Mutating a nanobody against a cold shock domain

The surface covered by the nanobody lay mostly across the β-strands of a cold shock domain-containing protein from the Terrabacteria group. The target's W8, Y15, F17, F27 and H29 formed an aromatic patch there, with M13 on a neighbouring loop. Around them stood the basic K7, R12, R24, R30, R31, R56 and K59, along with the acidic D10 and D25.

Target sequence: MERGVVKWFDGRMGYGFVVDAQGRDVFLHRRVLRRAGRRRLDPGEIVEYEAEVTPRGIKITQLVVRAREPLE

Starting nanobody: QVQLQESGGGLVQAGGSLRLSCAASGQTSSIDSMGWFRQAPGKEREFVALINLDDGKTYYADSVQGRFTISRDNAETTVYLQMNSLKPEDTAVYYCAAYDGDDDDGDGFPQYWGQGTQVTVSS

Folding the sequences together gives this model.
């Protein structure tokens, strides 16, 4: 899985974007978020995800929202 | 069924400005947002700008923030993209896109797309 940072997610529209390590916007739909057990994401949250490159852009196919991890 | 028609593309010198328009027609009552994506040759299609048609909130890709402005006509389902301080890197086909708020079964991308309008920024 890749790591990314939530740029924004609009719960009324049902989609948003995660920024990858290269600064690209990767698309996130609420259906994927619901499968991960979440209804919302806030800007700046760290997520792990799988993504697919499509003719329409890069979309997230699987998401894990990490619980706050203890310091290592 | 929704049709999207872009206009306003063309050739412009670096540092110049261009304004794109996208008119939606057909059964537009369920469209909850509209925006723009772009695709340069050999690259993935990328998000540019989006406007929420219910509350007017706007979202931008970092690469265009502060240079591009998305807006809408309050009386019509039409959105505009004002592009200022254009750079050669902005050269792409620009696609208008619309989300249908009633359609939750798609692949997660906008359900409706225009045919695209070419923007070419020369140095």

Residues are numbered sequentially along each chain, not by an antibody scheme. All structures and outcomes were computed, with each mutation's effect inferred from a prediction of the interface and never measured. Each mutant was built on, and compared with, the working design, meaning the best one so far.

S33Y, in the nanobody's CDR1, ranked lower than the start. The model could not place either molecule reliably on the target, so no contact could be blamed for the cost of trading a small serine for a bulky ring.

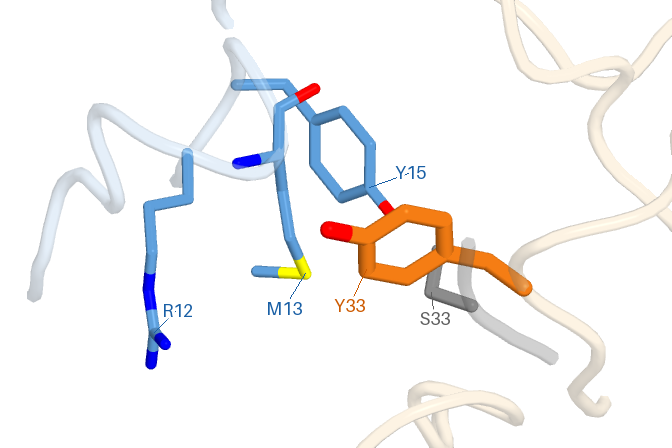
S33Y near target R12, M13 and Y15, with the old side chain in gray, the new one in orange and target residues in blue. These views use one predicted model apiece and draw its polar contacts as dashes; the text follows the consensus of the predictions, so the two can differ.

Y59I, in CDR2, was predicted to weaken binding. It replaced a ring and its hydroxyl with a branched aliphatic group, but the placement stayed too uncertain to say which loss mattered.

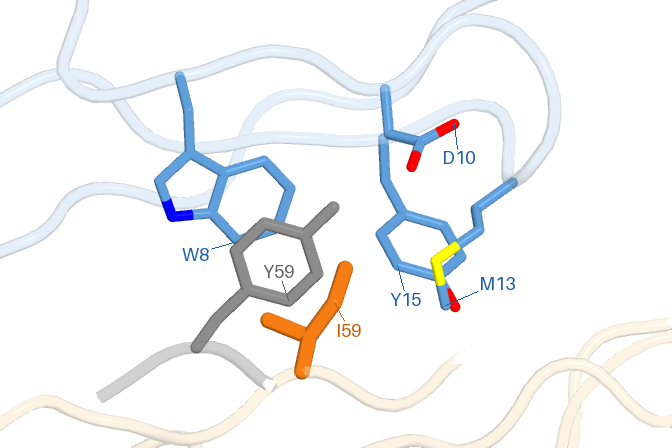
Y59I with target W8, D10, M13 and Y15.

F109M, in CDR3, came out behind in the prediction. Methionine kept the position hydrophobic while giving up the flat ring, and again no dependable complex emerged.

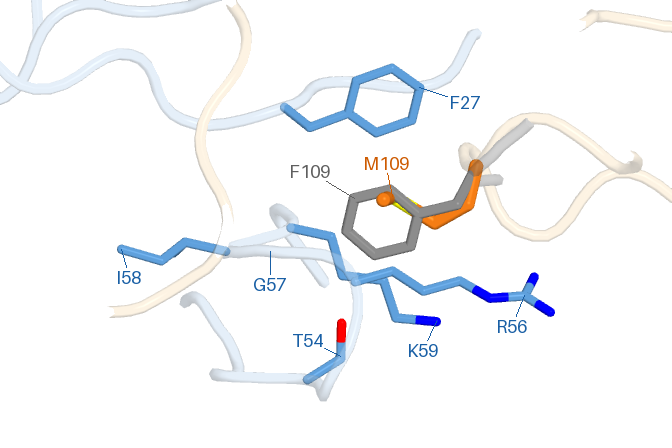
F109M with target F27, T54 and R56 to K59.

The double mutant Y59M/Y99S was less likely to bind, by the model. It removed a tyrosine from each of CDR2 and CDR3, and with the pose unresolved their effects could not be separated.

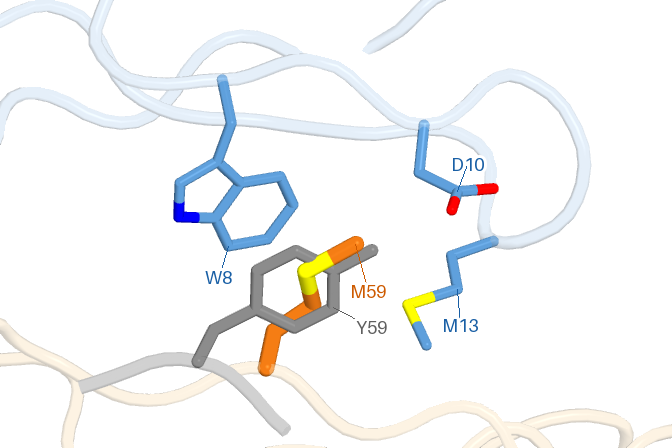
Y59M with target W8, D10 and M13.

F109L ranked lower. Like methionine, leucine offered greasy bulk without aromaticity, which hinted that the ring mattered, although there were no trustworthy contacts to confirm it.

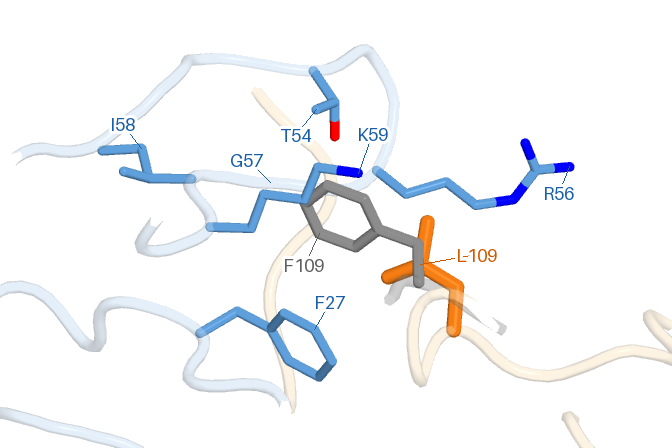
F109L with target F27, T54 and R56 to K59.

P110D, at the next CDR3 position, was predicted to bind worse. Swapping proline for aspartate should have loosened the backbone and added negative charge, but the nanobody still found no definite seat.

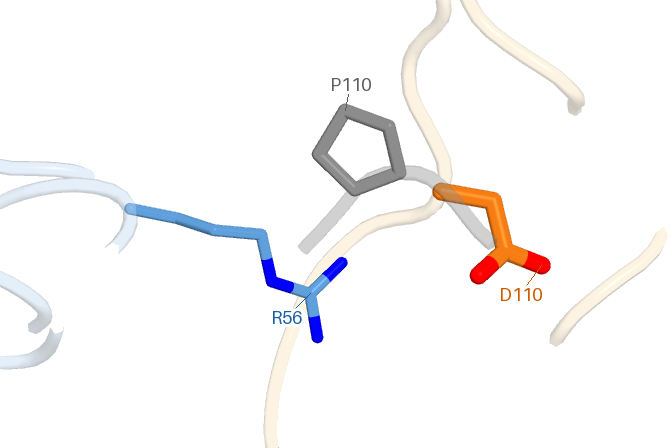
P110D with target R56.

Y99T left the ranking essentially unchanged and was not kept. With both versions poorly placed, the tie said little about what this CDR3 position needed.

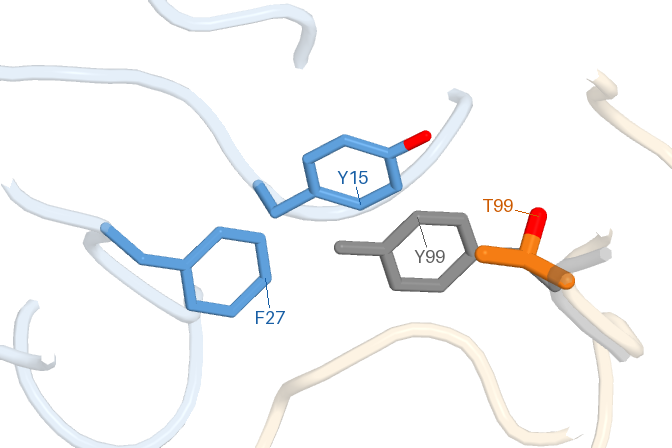
Y99T with target Y15 and F27.

S33T/G106A fell behind in the prediction. Each mutation added just a methyl group, one in CDR1 and one in CDR3, and the uncertain structures did not show which was responsible.

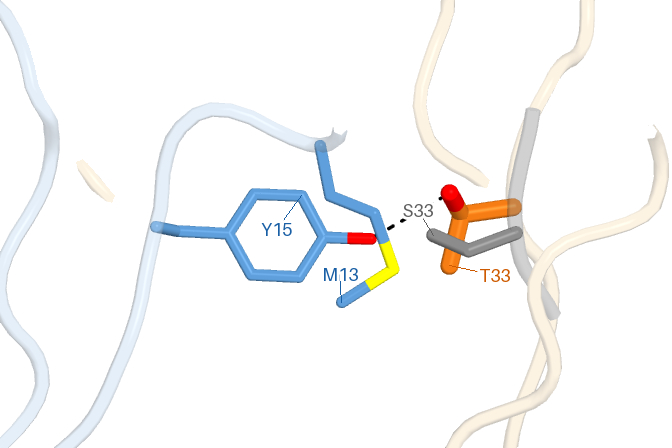
S33T with target M13 and Y15.

F109D was predicted to weaken binding. A short carboxylate replaced the hydrophobic ring, and the orientation on the target remained in doubt.

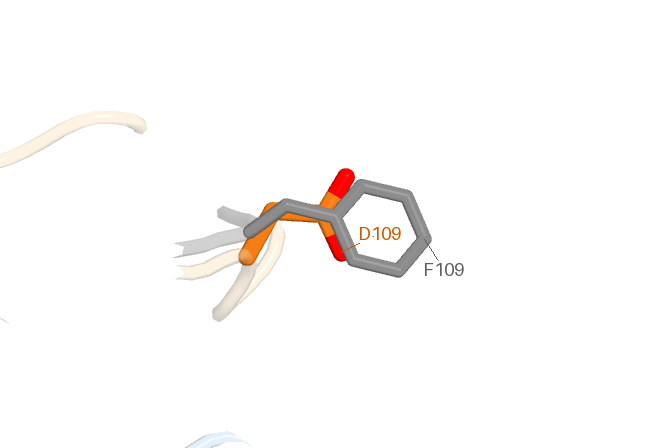
F109D, with the old binder laid onto the new pose and no target residue close enough to draw.

G106R ranked lower. A long, positive side chain in place of a flexible CDR3 glycine might have been unwelcome near so many target arginines, but without a reliable pose that was only a guess.

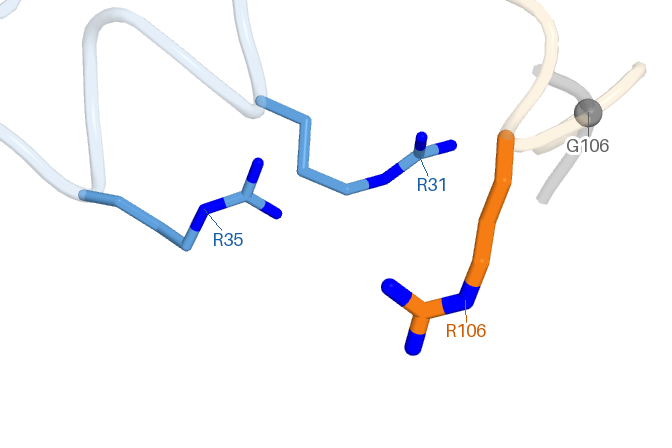
G106R with target R31 and R35.

With F109E, the nanobody was less likely to bind, by the model. The longer acid settled the complex no more than aspartate had, so the starting sequence remained the working design.

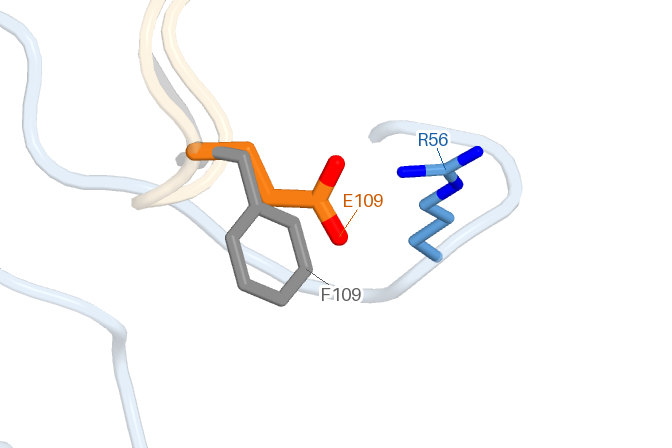
F109E with target R56, the old binder laid onto the new pose.

P110F was predicted to bind far better and became the working design. Where the proline version had lacked a credible pose, the nanobody now sat with F110 against target Y15 and F27. An exposed aromatic patch is a natural partner for a phenyl ring, which can cover it without burying a charge. Since aspartate here had ranked lower, the gain probably came from the ring and not simply from removing proline.

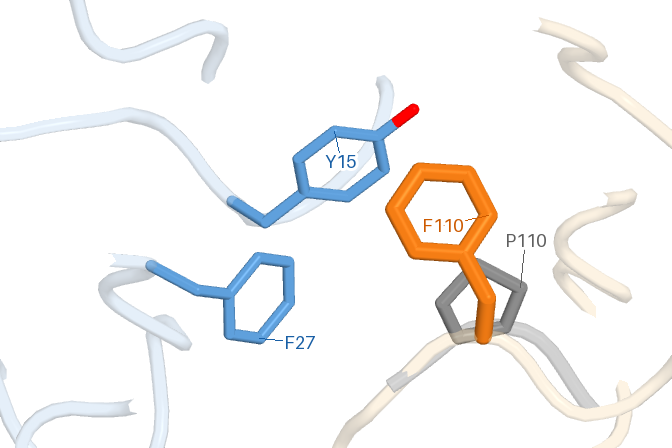
P110F with target Y15 and F27.

D107I/F109L, both in CDR3, came out behind the new working design in the prediction. The nanobody's D107 had formed a salt bridge and a backbone hydrogen bond with target K59, and isoleucine kept only the backbone bond. F109 had rested on target F27 and R56, while leucine touched these and also T54 and K59. Elsewhere, the nanobody's S33 lost its packing against target M13, and its Y99 lost that against target H29. The missing salt bridge was a plausible cause, but F109L alone had already ranked lower in the starting background, so either mutation could have contributed.

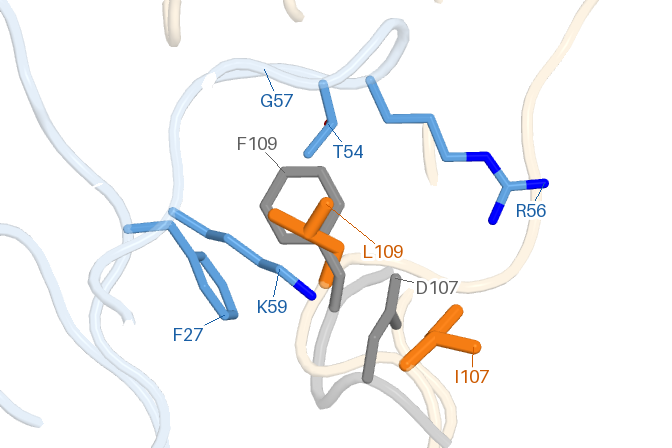
D107I/F109L with target F27, T54, R56, G57 and K59.

D32G/S33N, in CDR1, ranked far lower. The nanobody's D32 had only grazed target R12 and M13, and glycine made no consistent contact. S33 had lain against target M13 and hydrogen-bonded to target Y15, whereas asparagine kept the packing but lost the bond. A new contact between the nanobody's F109 and target G57 did not compensate. The serine's bond may have helped position the loop, and glycine may have made it floppier, but the pair did not isolate either effect.

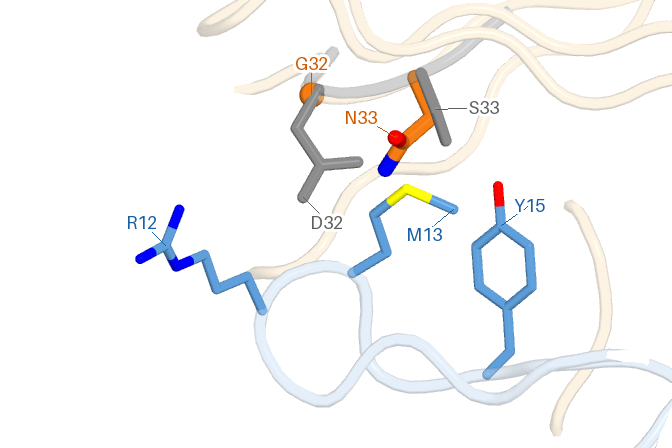
D32G/S33N with target R12, M13 and Y15.

N52R, in CDR2, was predicted to strengthen binding and was carried forward. The asparagine had simply leaned on target M13. Arginine kept that contact, extended along target R12 and formed a salt bridge with target D10. Reaching this acid apparently outweighed the repulsion expected from the nearby R12. The surrounding packing shifted too, as the nanobody's F37 met target F17, its F109 met target G57, and its L50 came away from target M13.

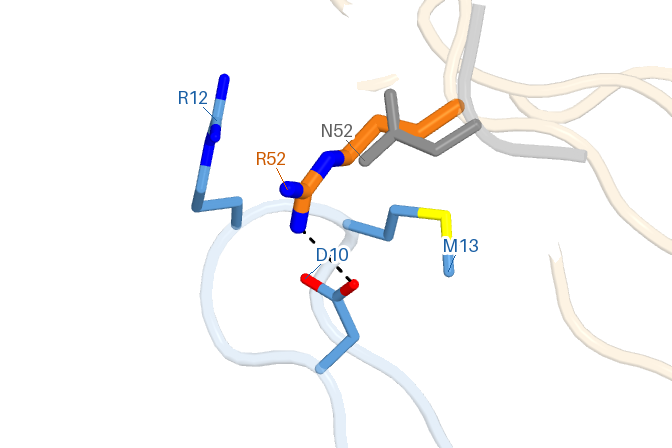
N52R with target D10, R12 and M13.

G101I, in CDR3, made no appreciable difference to predicted binding, and the working design kept its glycine. That glycine had only brushed target R30, whereas isoleucine packed against target M13, G14 and R30 and made a backbone hydrogen bond to R30. The contacts did not explain why this extra interaction brought no gain.

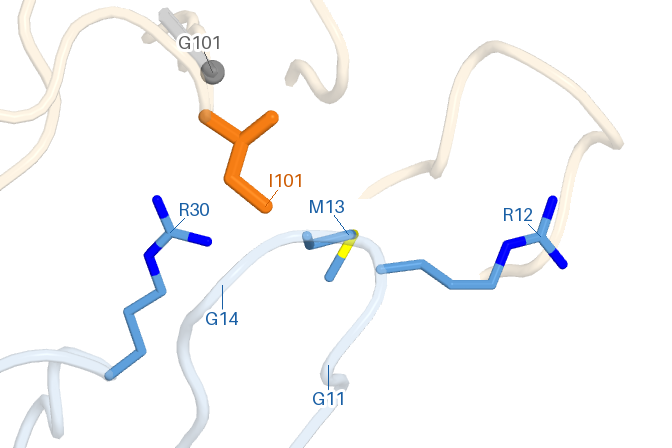
G101I with target G11 to G14 and R30.

Y99F/F109Y ranked higher and became the working design. In effect, a hydroxyl moved from one CDR3 ring to another. F99 still lay against target Y15 and H29, though without the tyrosine's hydrogen bond to H29. Y109 retained the packing on target F27 and R56, exchanged a contact with G57 for one with K59, and gained a hydrogen bond to the R56 backbone. The nanobody's G101 also picked up a backbone hydrogen bond to target R30, while its F37 left target F17. Keeping both rings while adding a polar link to the target's loop may have been the advantage, but neither mutation was tested alone.

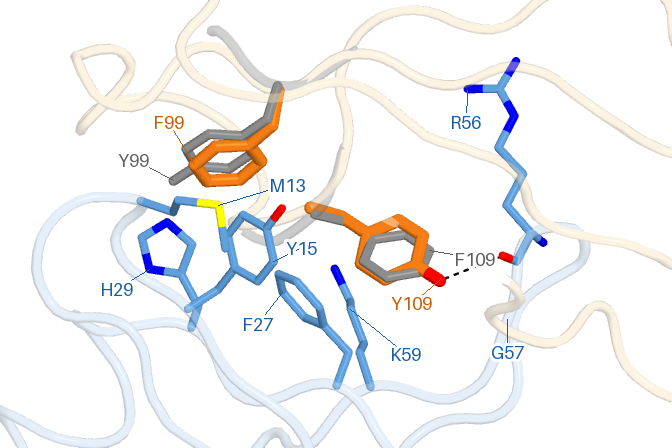
Y99F/F109Y with target M13, Y15, F27, H29, R56, G57 and K59.

The best design overall combined N52R/Y99F/F109Y/P110F. It ranked far higher than the start, and its interface was predicted with confidence.

Final nanobody: QVQLQESGGGLVQAGGSLRLSCAASGQTSSIDSMGWFRQAPGKEREFVALIRLDDGKTYYADSVQGRFTISRDNAETTVYLQMNSLKPEDTAVYYCAAFDGDDDDGDGYFQYWGQGTQVTVSS

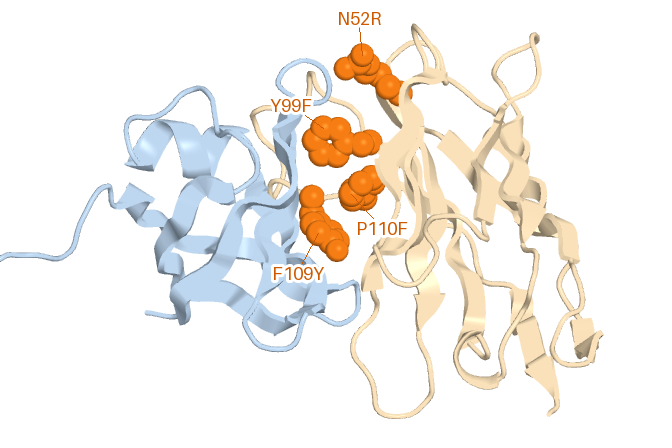
The final complex, with the target in pale blue, the nanobody in pale orange and the side chains that differ from the start as orange spheres.

Taken together, the predictions favored covering the target's aromatic patch with rings. The clearest case was the nanobody's F110 on target Y15 and F27, flanked by F99 on target Y15 and H29 and by Y109 on target F27 and R56. The nanobody's F47 and L50 extended the cover over target F17, with L50 also reaching W8. Its Y59 lay on target W8 and M13 and hydrogen-bonded to D10, while the small S33 supplied a hydrogen bond to target Y15.

Around the rim, the predictions favored charges matched to specific partners. The nanobody's R52 paired with target D10, and its D107 with target K59. Further salt bridges, never tested by mutation, joined its D54 and D55 to target R12, its E44 to target R24 and its D62 to target K7. Backbone hydrogen bonds held CDR3 against target R30 and R31.

The changes to avoid, by these predictions, were acids at nanobody positions 109 and 110, however basic the target looked, and aliphatic replacements for the rings at 59 and 109. Larger side chains at 33 and 106 and loss of the acids at 32 and 107 also appeared only in lower-ranked mutants. These warnings were less secure, because they came from paired mutations or from designs the model could not reliably place.